# A minibinder for an SCP2 sterol-binding domain-containing protein

The target is an SCP2 sterol-binding domain-containing protein from Actinomycetota.

Target sequence: MAESVQEFFKELPGRADQSKTAGMNNSYLFDIEGAGQWLVAVEDGTVNVSEGGGDADTTITTSEETMMAVVRGEQNPTTAYMTGKLKIKGDMGAAMKLQKLF

Starting binder sequence: DEEEEEGESEADRARRIRLMEKALRDFQREAAKRGGELDEEEFERIVRKIARRHPEVPVERLEGLFAIYPMFNYNQ

Backbone model:
Amino acid sequence: MAESVQEFFKELPGRADQSKTAGMNNSYLFDIEGAGQWLVAVEDGTVNVSEGGGDADTTITTSEETMMAVVRGEQNPTTAYMTGKLKIKGDMGAAMKLQKLF
Amino acid sequence: DEEEEEGESEADRARRIRLMEKALRDFQREAAKRGGELDEEEFERIVRKIARRHPEVPVERLEGLFAIYPMFNYNQ
Repeated sequence: MAESVQEFFKELPGRADQSKTAGMNNSYLFDIEGAGQWLVAVEDGTVNVSEGGGDADTTITTSEETMMAVVRGEQNPTTAYMTGKLKIKGDMGAAMKLQKLF
Repeated sequence: DEEEEEGESEADRARRIRLMEKALRDFQREAAKRGGELDEEEFERIVRKIARRHPEVPVERLEGLFAIYPMFNYNQ
């Protein structure tokens, strides 16, 4: 439903299910080439998103095109990862918990 | 950069993708035995189990792959 990367990240805190994010204490840097960087912090059911980079447990790097295709269900994120269109670095236990946000 | 996605032949890339797909199917079967949701300890245990079965794929690649596959939706 989001029509841009910015809209997606703006709506993310309100979209997150607090029961699923309870107990999380993780941070993520989304480095979206062509659009910018977003820092997502999840602290015990509360999701905070800020524009701009910073230190995080896990960094997700991809292009604006790939990110929008994934969000729209047009690009399988695992295929994007296998083909190098999406990169993940850092804490993989934290990365695994990303599914609780979405 | 230290990223390993470039500099491969087409044949080597295709083989790497097939190996990763096989490993992902293995992970999906293991996750299904546990109802699909994994805590961090179960995740790491399954990653190690799959890594032994698929030694040609670096474990860090498998971890990333298994972490991302459910990220946006179970209804794909």

All structures and changes in binding described here are computed predictions, not laboratory measurements.

## Helix 3 and its supporting helices

The first mutant carries Gly64→Met in the binder's helix 3, where glycine only grazes the target's Tyr81, Ile88 and Met92. Once the swap is made, the binder is predicted to grip more loosely than its parent, the best design so far. Methionine settles against those residues and the target's Ala95, but the binder shifts, and its Glu40 loses a salt bridge to the target's Lys97. The displacement may cost more than the added packing returns, and the swap is dropped.

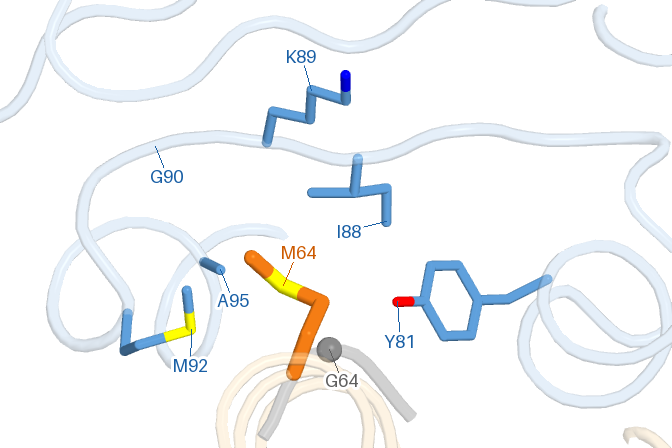
Gly64→Met, with the old residue in gray, the new one in orange, and target residues including Tyr81, Ile88, Met92 and Ala95 in blue. Here and below, any dashes link polar atoms that lie close in one sampled model; a bond that most other predictions lack is treated as absent in the text.

The next mutant pairs Leu24→Ile with Tyr74→Leu. Leu24 brushes the target's Thr78 and Met82, while Tyr74 has no stable contact. In this variant, predicted recognition of the target is poorer than in the parent, which stays. The mutant cannot be placed reliably on the target, so contacts offer no explanation.

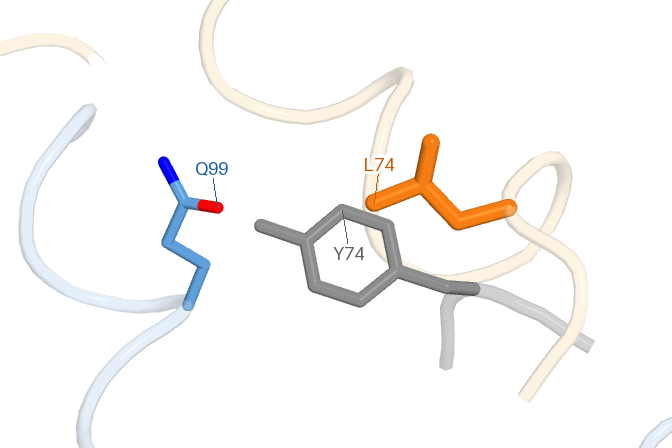
Tyr74→Leu beside the target's Gln99, with the mutant laid onto the parent's pose.

Glu21→Arg and Glu60→Thr replace acidic residues that respectively rest on the target's Met82 and skim its Tyr81. When they are introduced, modelled binding is essentially unchanged, and the parent is kept. Both new residues touch what the old ones did, suggesting that neither negative charge is essential. Elsewhere, binder Ile17 gains the target's Thr83, while binder Arg16 loses its hydrogen bond to the target's Met82 backbone.

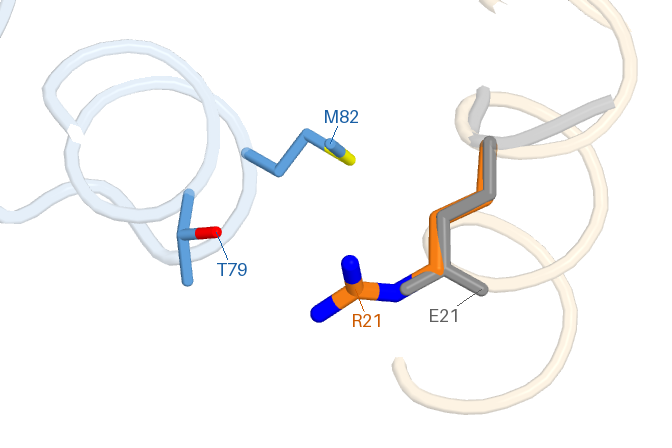
Glu21→Arg near the target's Thr79 and Met82.

Phe43→Val comes with Leu65→Met. Phe43, in helix 2, leans on the target's Met96, and Leu65 lies against the target's Thr78, Tyr81 and Met82. One would expect this mutant to bind far more weakly than the parent, and it is set aside. No dependable arrangement of the complex emerges. Valine may be too short to stand in for the ring, or flexible methionine may fit less snugly than leucine.

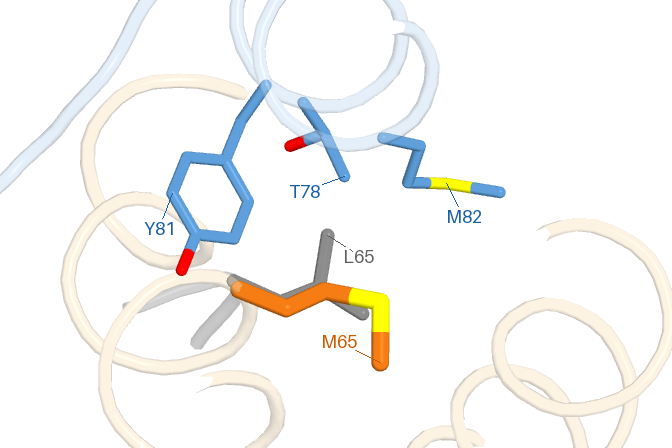
Leu65→Met with the target's Thr78, Tyr81 and Met82.

## Around the target's Met92 and Met96

Arg34→His and Pro70→Met are tried together. Arg34 has no lasting contact, while Pro70, in helix 3, touches the target's Gln99. For predicted binding, the pair is highly beneficial, and this mutant becomes the parent. Met70 lies against the target's Met96, and binder residues Ala67, Ile68 and Met71 pick up the target's Met92, Pro77 and Ala95, respectively. Replacing proline plausibly regularizes the helix while adding hydrophobic contact. His34 stays off the interface, although neither swap is tested alone.

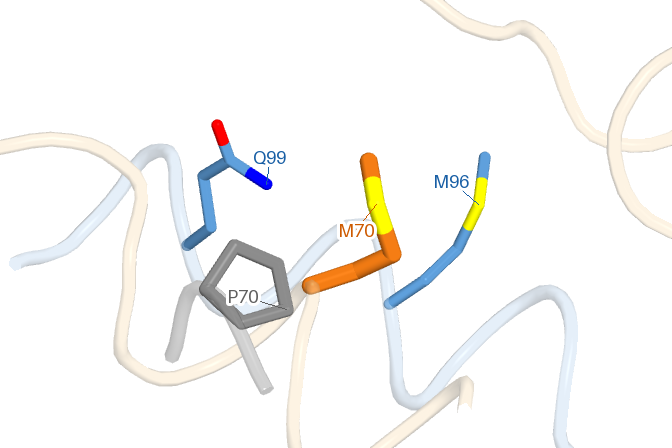
Pro70→Met beside the target's Met96 and Gln99.

Next come Glu40→Phe and Ala67→Val. Glu40 touches the target's Gly93 and forms the salt bridge with its Lys97, but also sits near its like-charged Asp91. Ala67 touches the target's Met92. With both swaps made, the binder is predicted to grip about as tightly as the parent, which is retained. Phe40 meets the target's Met92 and Gly93, and Val67 adds its Ala95. These gains may be offset by the missing salt bridge and by binder Met71 and Phe72 leaving the target's Phe102.

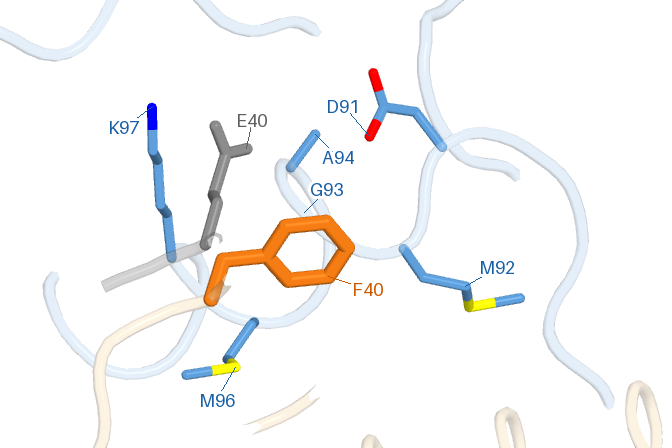
Glu40→Phe with the target's Asp91, Met92, Gly93 and Lys97.

## The target's Tyr81 patch and neighbouring surfaces

Leu38→Asp changes a loop residue that grazes the target's Met96, and Leu65→Arg changes the leucine on the target's Thr78, Tyr81 and Met82. In this double mutant, computed recognition is far poorer than in the parent, and both swaps are discarded. The binder's position becomes uncertain. A charge on a largely nonpolar patch is a likely cost, though Asp38 could also disturb the binder's own fold.

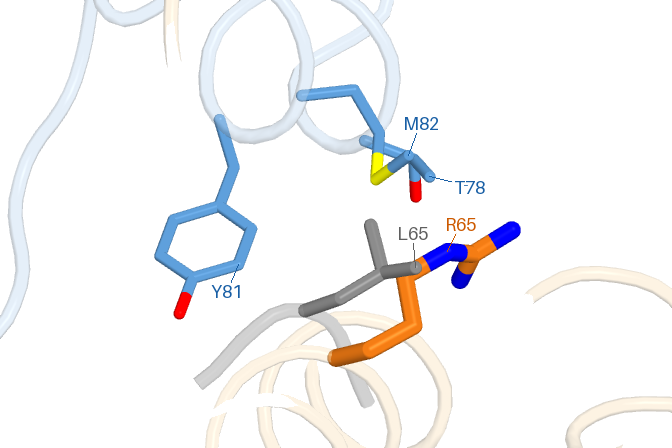
Leu65→Arg with the target's Thr78, Tyr81 and Met82.

Arg61→Asp is paired with Ile68→Leu. Arg61 rests on the target's Tyr81 and hydrogen-bonds to it through the binder backbone, while Ile68 nestles among the target's Pro77, Thr78, Tyr81, Leu86 and Ile88. When these swaps enter the parent, predicted binding is weakened, so neither is kept. Asp61 retains the hydrogen bond but not the packing, and Leu68 loses the target's Pro77 and Thr78. Isoleucine's branching may suit this site better, but either loss could be responsible.

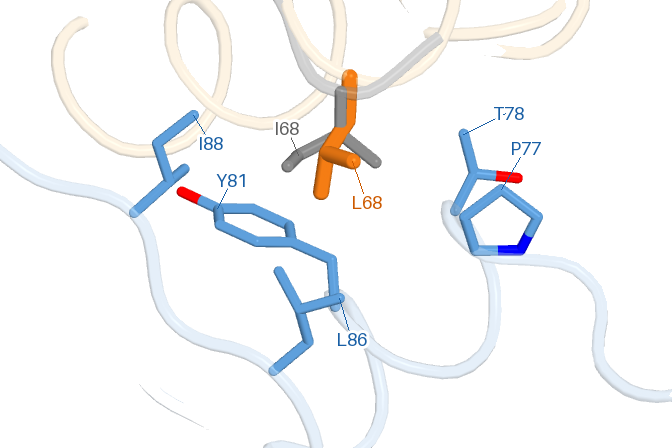
Ile68→Leu among the target's Pro77, Thr78, Tyr81, Leu86 and Ile88.

Ala67→Gly and Met70→Arg alter residues that touch the target's Met92 and Met96, respectively. One would expect this mutant to bind far more weakly than the parent, and it goes no further. Gly67 only skims the target's Met96, Arg70 finds no steady partner, and helix 1 loses packing against the target's Met82 and Thr83. Reduced hydrophobic contact probably matters, and glycine may also loosen helix 3.

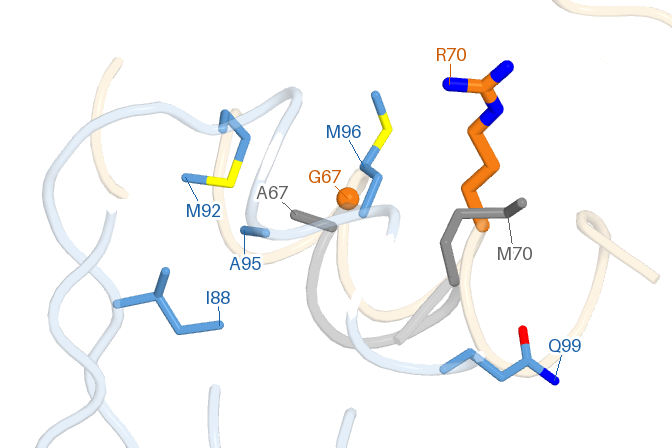
Ala67→Gly and Met70→Arg near the target's Met92, Ala95, Met96 and Gln99.

Ile68→Asp, made alone, replaces the side chain lodged among the target's Pro77, Thr78, Tyr81, Leu86 and Ile88. For modelled binding, the swap is very harmful, and the parent stands. Aspartate hydrogen-bonds to the side chain and backbone of the target's Thr78 but lets go of its Pro77 and Leu86. The new bonds apparently cannot repay the cost of stripping water from a charge in such nonpolar surroundings.

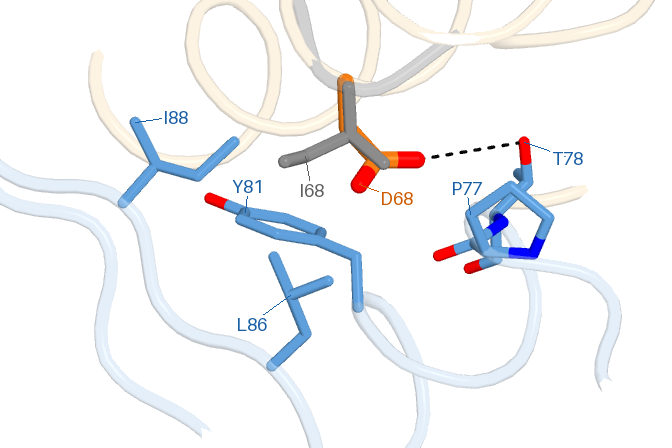
Ile68→Asp among the target's Pro77, Thr78, Tyr81, Leu86 and Ile88.

Met71→Trp changes a residue that contacts the target's Ile60, Ala95, Leu98 and Phe102. Once it is made, the binder is predicted to hold the target more loosely, so the parent remains. Tryptophan reaches the target's Phe30 but gives up its Ala95, and binder Phe72 loses the target's Phe102. The rigid ring may be too bulky to fit without unseating its neighbour.

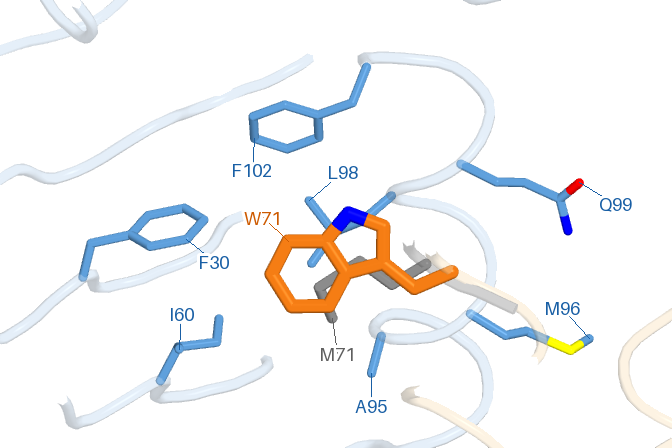
Met71→Trp with the target's Phe30, Ile60, Leu98 and Phe102.

Ile17→Ser and Met70→Ser replace side chains that lie on the target's Met82 and Met96, respectively. In this mutant, predicted recognition is far poorer than in the parent, and neither swap is carried forward. Both serines make only glancing contact, and binder Arg13 and Arg16 lose their hydrogen bonds to the target's backbone. Small polar residues probably cover the methionines poorly, though the share of each swap is unknown.

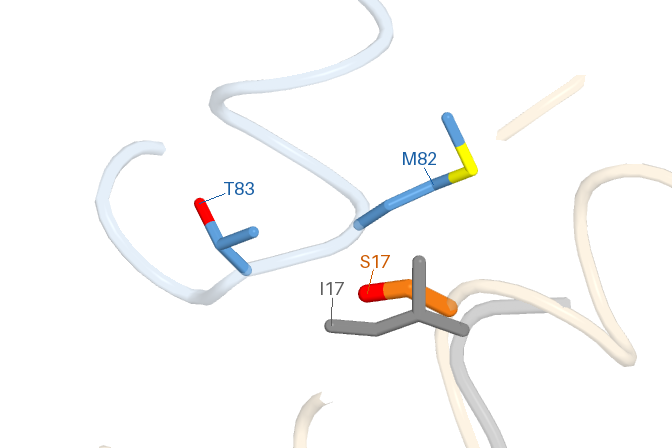
Ile17→Ser beside the target's Met82 and Thr83.

Gly64→Lys comes with Met71→Ala. Gly64 lightly touches the target's Tyr81, Ile88 and Met92, and Met71 sits among its Ile60, Ala95, Leu98 and Phe102. When both are introduced, computed binding improves, and the mutant becomes the parent. Lys64 lies along the residues that glycine only brushed and hydrogen-bonds to the target's Ile88 backbone. Ala71 keeps the target's Leu98 and forms a backbone-to-backbone hydrogen bond with its Gln99. Lysine offers a polar tip that methionine lacks at position 64, and alanine may let the backbones approach, but their contributions cannot be separated.

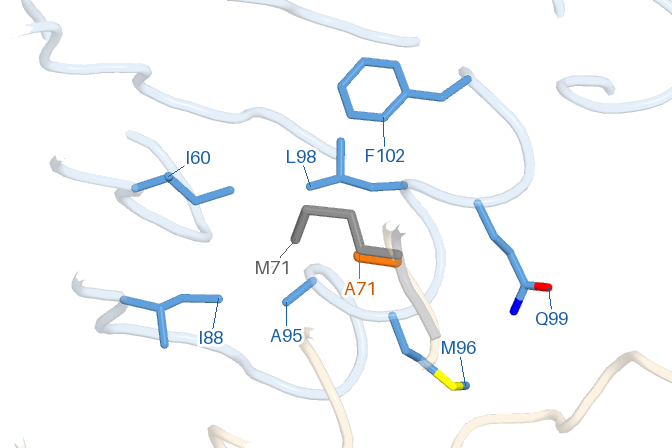
Met71→Ala with the target's Ile60, Ala95, Leu98, Gln99 and Phe102.

## The target's Val70 to Pro77 stretch

Asn73→Lys changes a residue that now rests on the target's Pro77. One would expect this mutant to bind more tightly than the parent, which it replaces. Lysine itself only grazes the target's Gln99. However, binder Asn75 now lies against the target's Val71 and hydrogen-bonds to the target's backbone at Val71 and Gly73. The benefit seems indirect, arising from a better-seated binder tail.

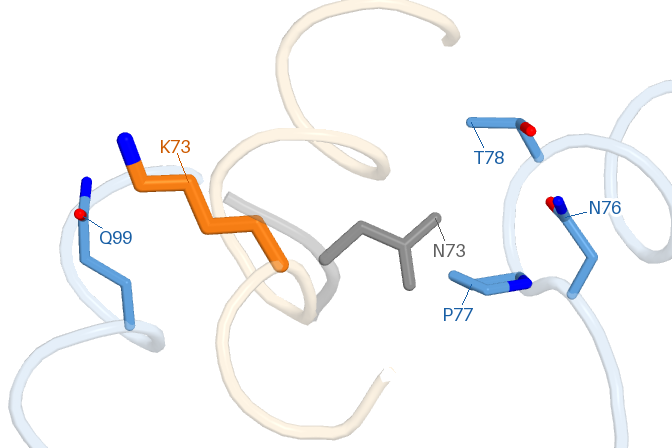
Asn73→Lys near the target's Asn76, Pro77, Thr78 and Gln99.

Arg16→Phe is combined with Gln76→Asn. Arg16 hydrogen-bonds to the target's Met82 backbone, while Gln76 bonds to the target's Val70 backbone and touches its Pro77. For predicted binding, the pair is harmful, and it is dropped. Neither new residue holds a steady contact, and binder Arg13 and Asn75 also lose hydrogen bonds. Phenylalanine's side chain cannot replace arginine as a donor, and asparagine may be too short to reach.

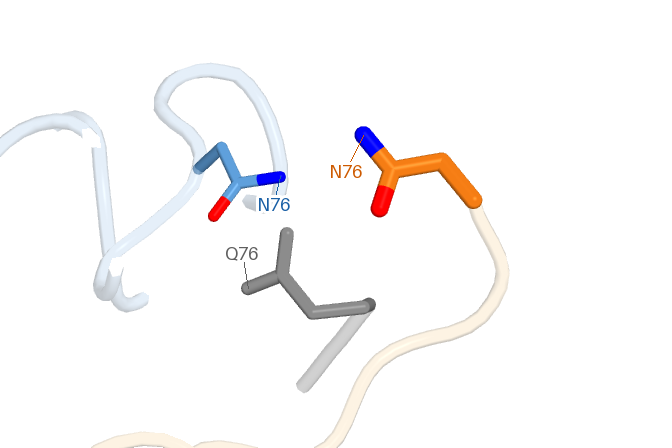
The binder's Gln76→Asn near the target's Asn76, with the parent laid onto the mutant's pose.

Phe72→Tyr adds a hydroxyl to a ring surrounded by the target's Ile60, Val70, Pro77 and Phe102. With this swap made, the binder is predicted to grip more loosely, and the parent is kept. Of those target residues, tyrosine retains only Pro77, and binder Ile68 loses the target's Leu86. The nonpolar pocket probably has neither room nor a partner for the hydroxyl.

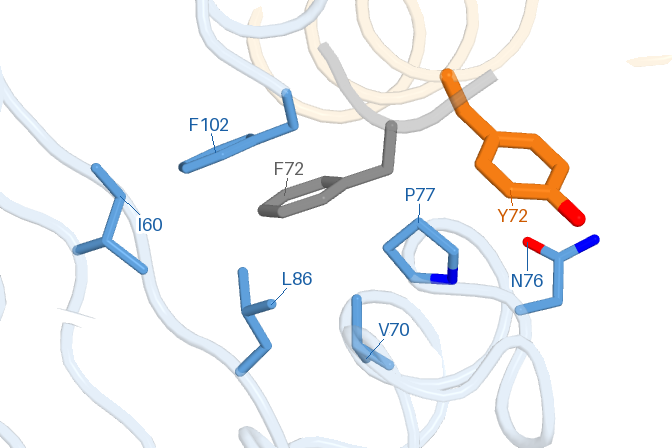
Phe72→Tyr with the target's Ile60, Val70, Pro77 and Phe102.

## The interface as a whole

The best design carries Arg34→His, Gly64→Lys, Pro70→Met, Met71→Ala and Asn73→Lys. It is predicted to bind far better than the starting binder, with a confidently modelled interface.

Final binder sequence: DEEEEEGESEADRARRIRLMEKALRDFQREAAKHGGELDEEEFERIVRKIARRHPEVPVERLEKLFAIYMAFKYNQ

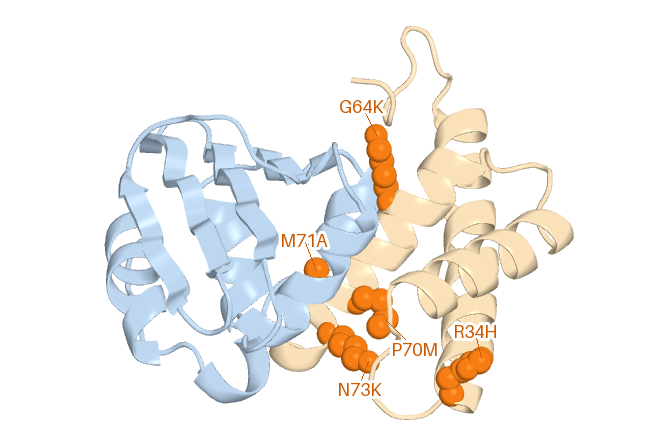
The final complex, with the target in pale blue, the binder in pale orange, and side chains that differ from the start as orange spheres.

The predictions favor a hydrophobic face on binder helix 3: Leu65 and Ile68 around the target's Tyr81, Met70 on its Met96, and Phe72 in its Ile60, Val70, Pro77 and Phe102 pocket. Single swaps support Ile68 and Phe72 most directly. Paired swaps suggest also keeping binder Ile17 and Phe43 against the target's methionines.

Around that core, the predictions favor hydrogen bonds to the target's backbone from binder Arg13, Arg16, Lys64, Asn75 and Gln76. Lys64 is favored together with a small residue at 71, and lysine is preferred to asparagine at 73. Binder positions 21, 40 and 60 appear more tolerant. The changes to avoid are charges at 65, 68 or 70, serine at 17 and 70 together, methionine at 64, tryptophan at 71 and tyrosine at 72.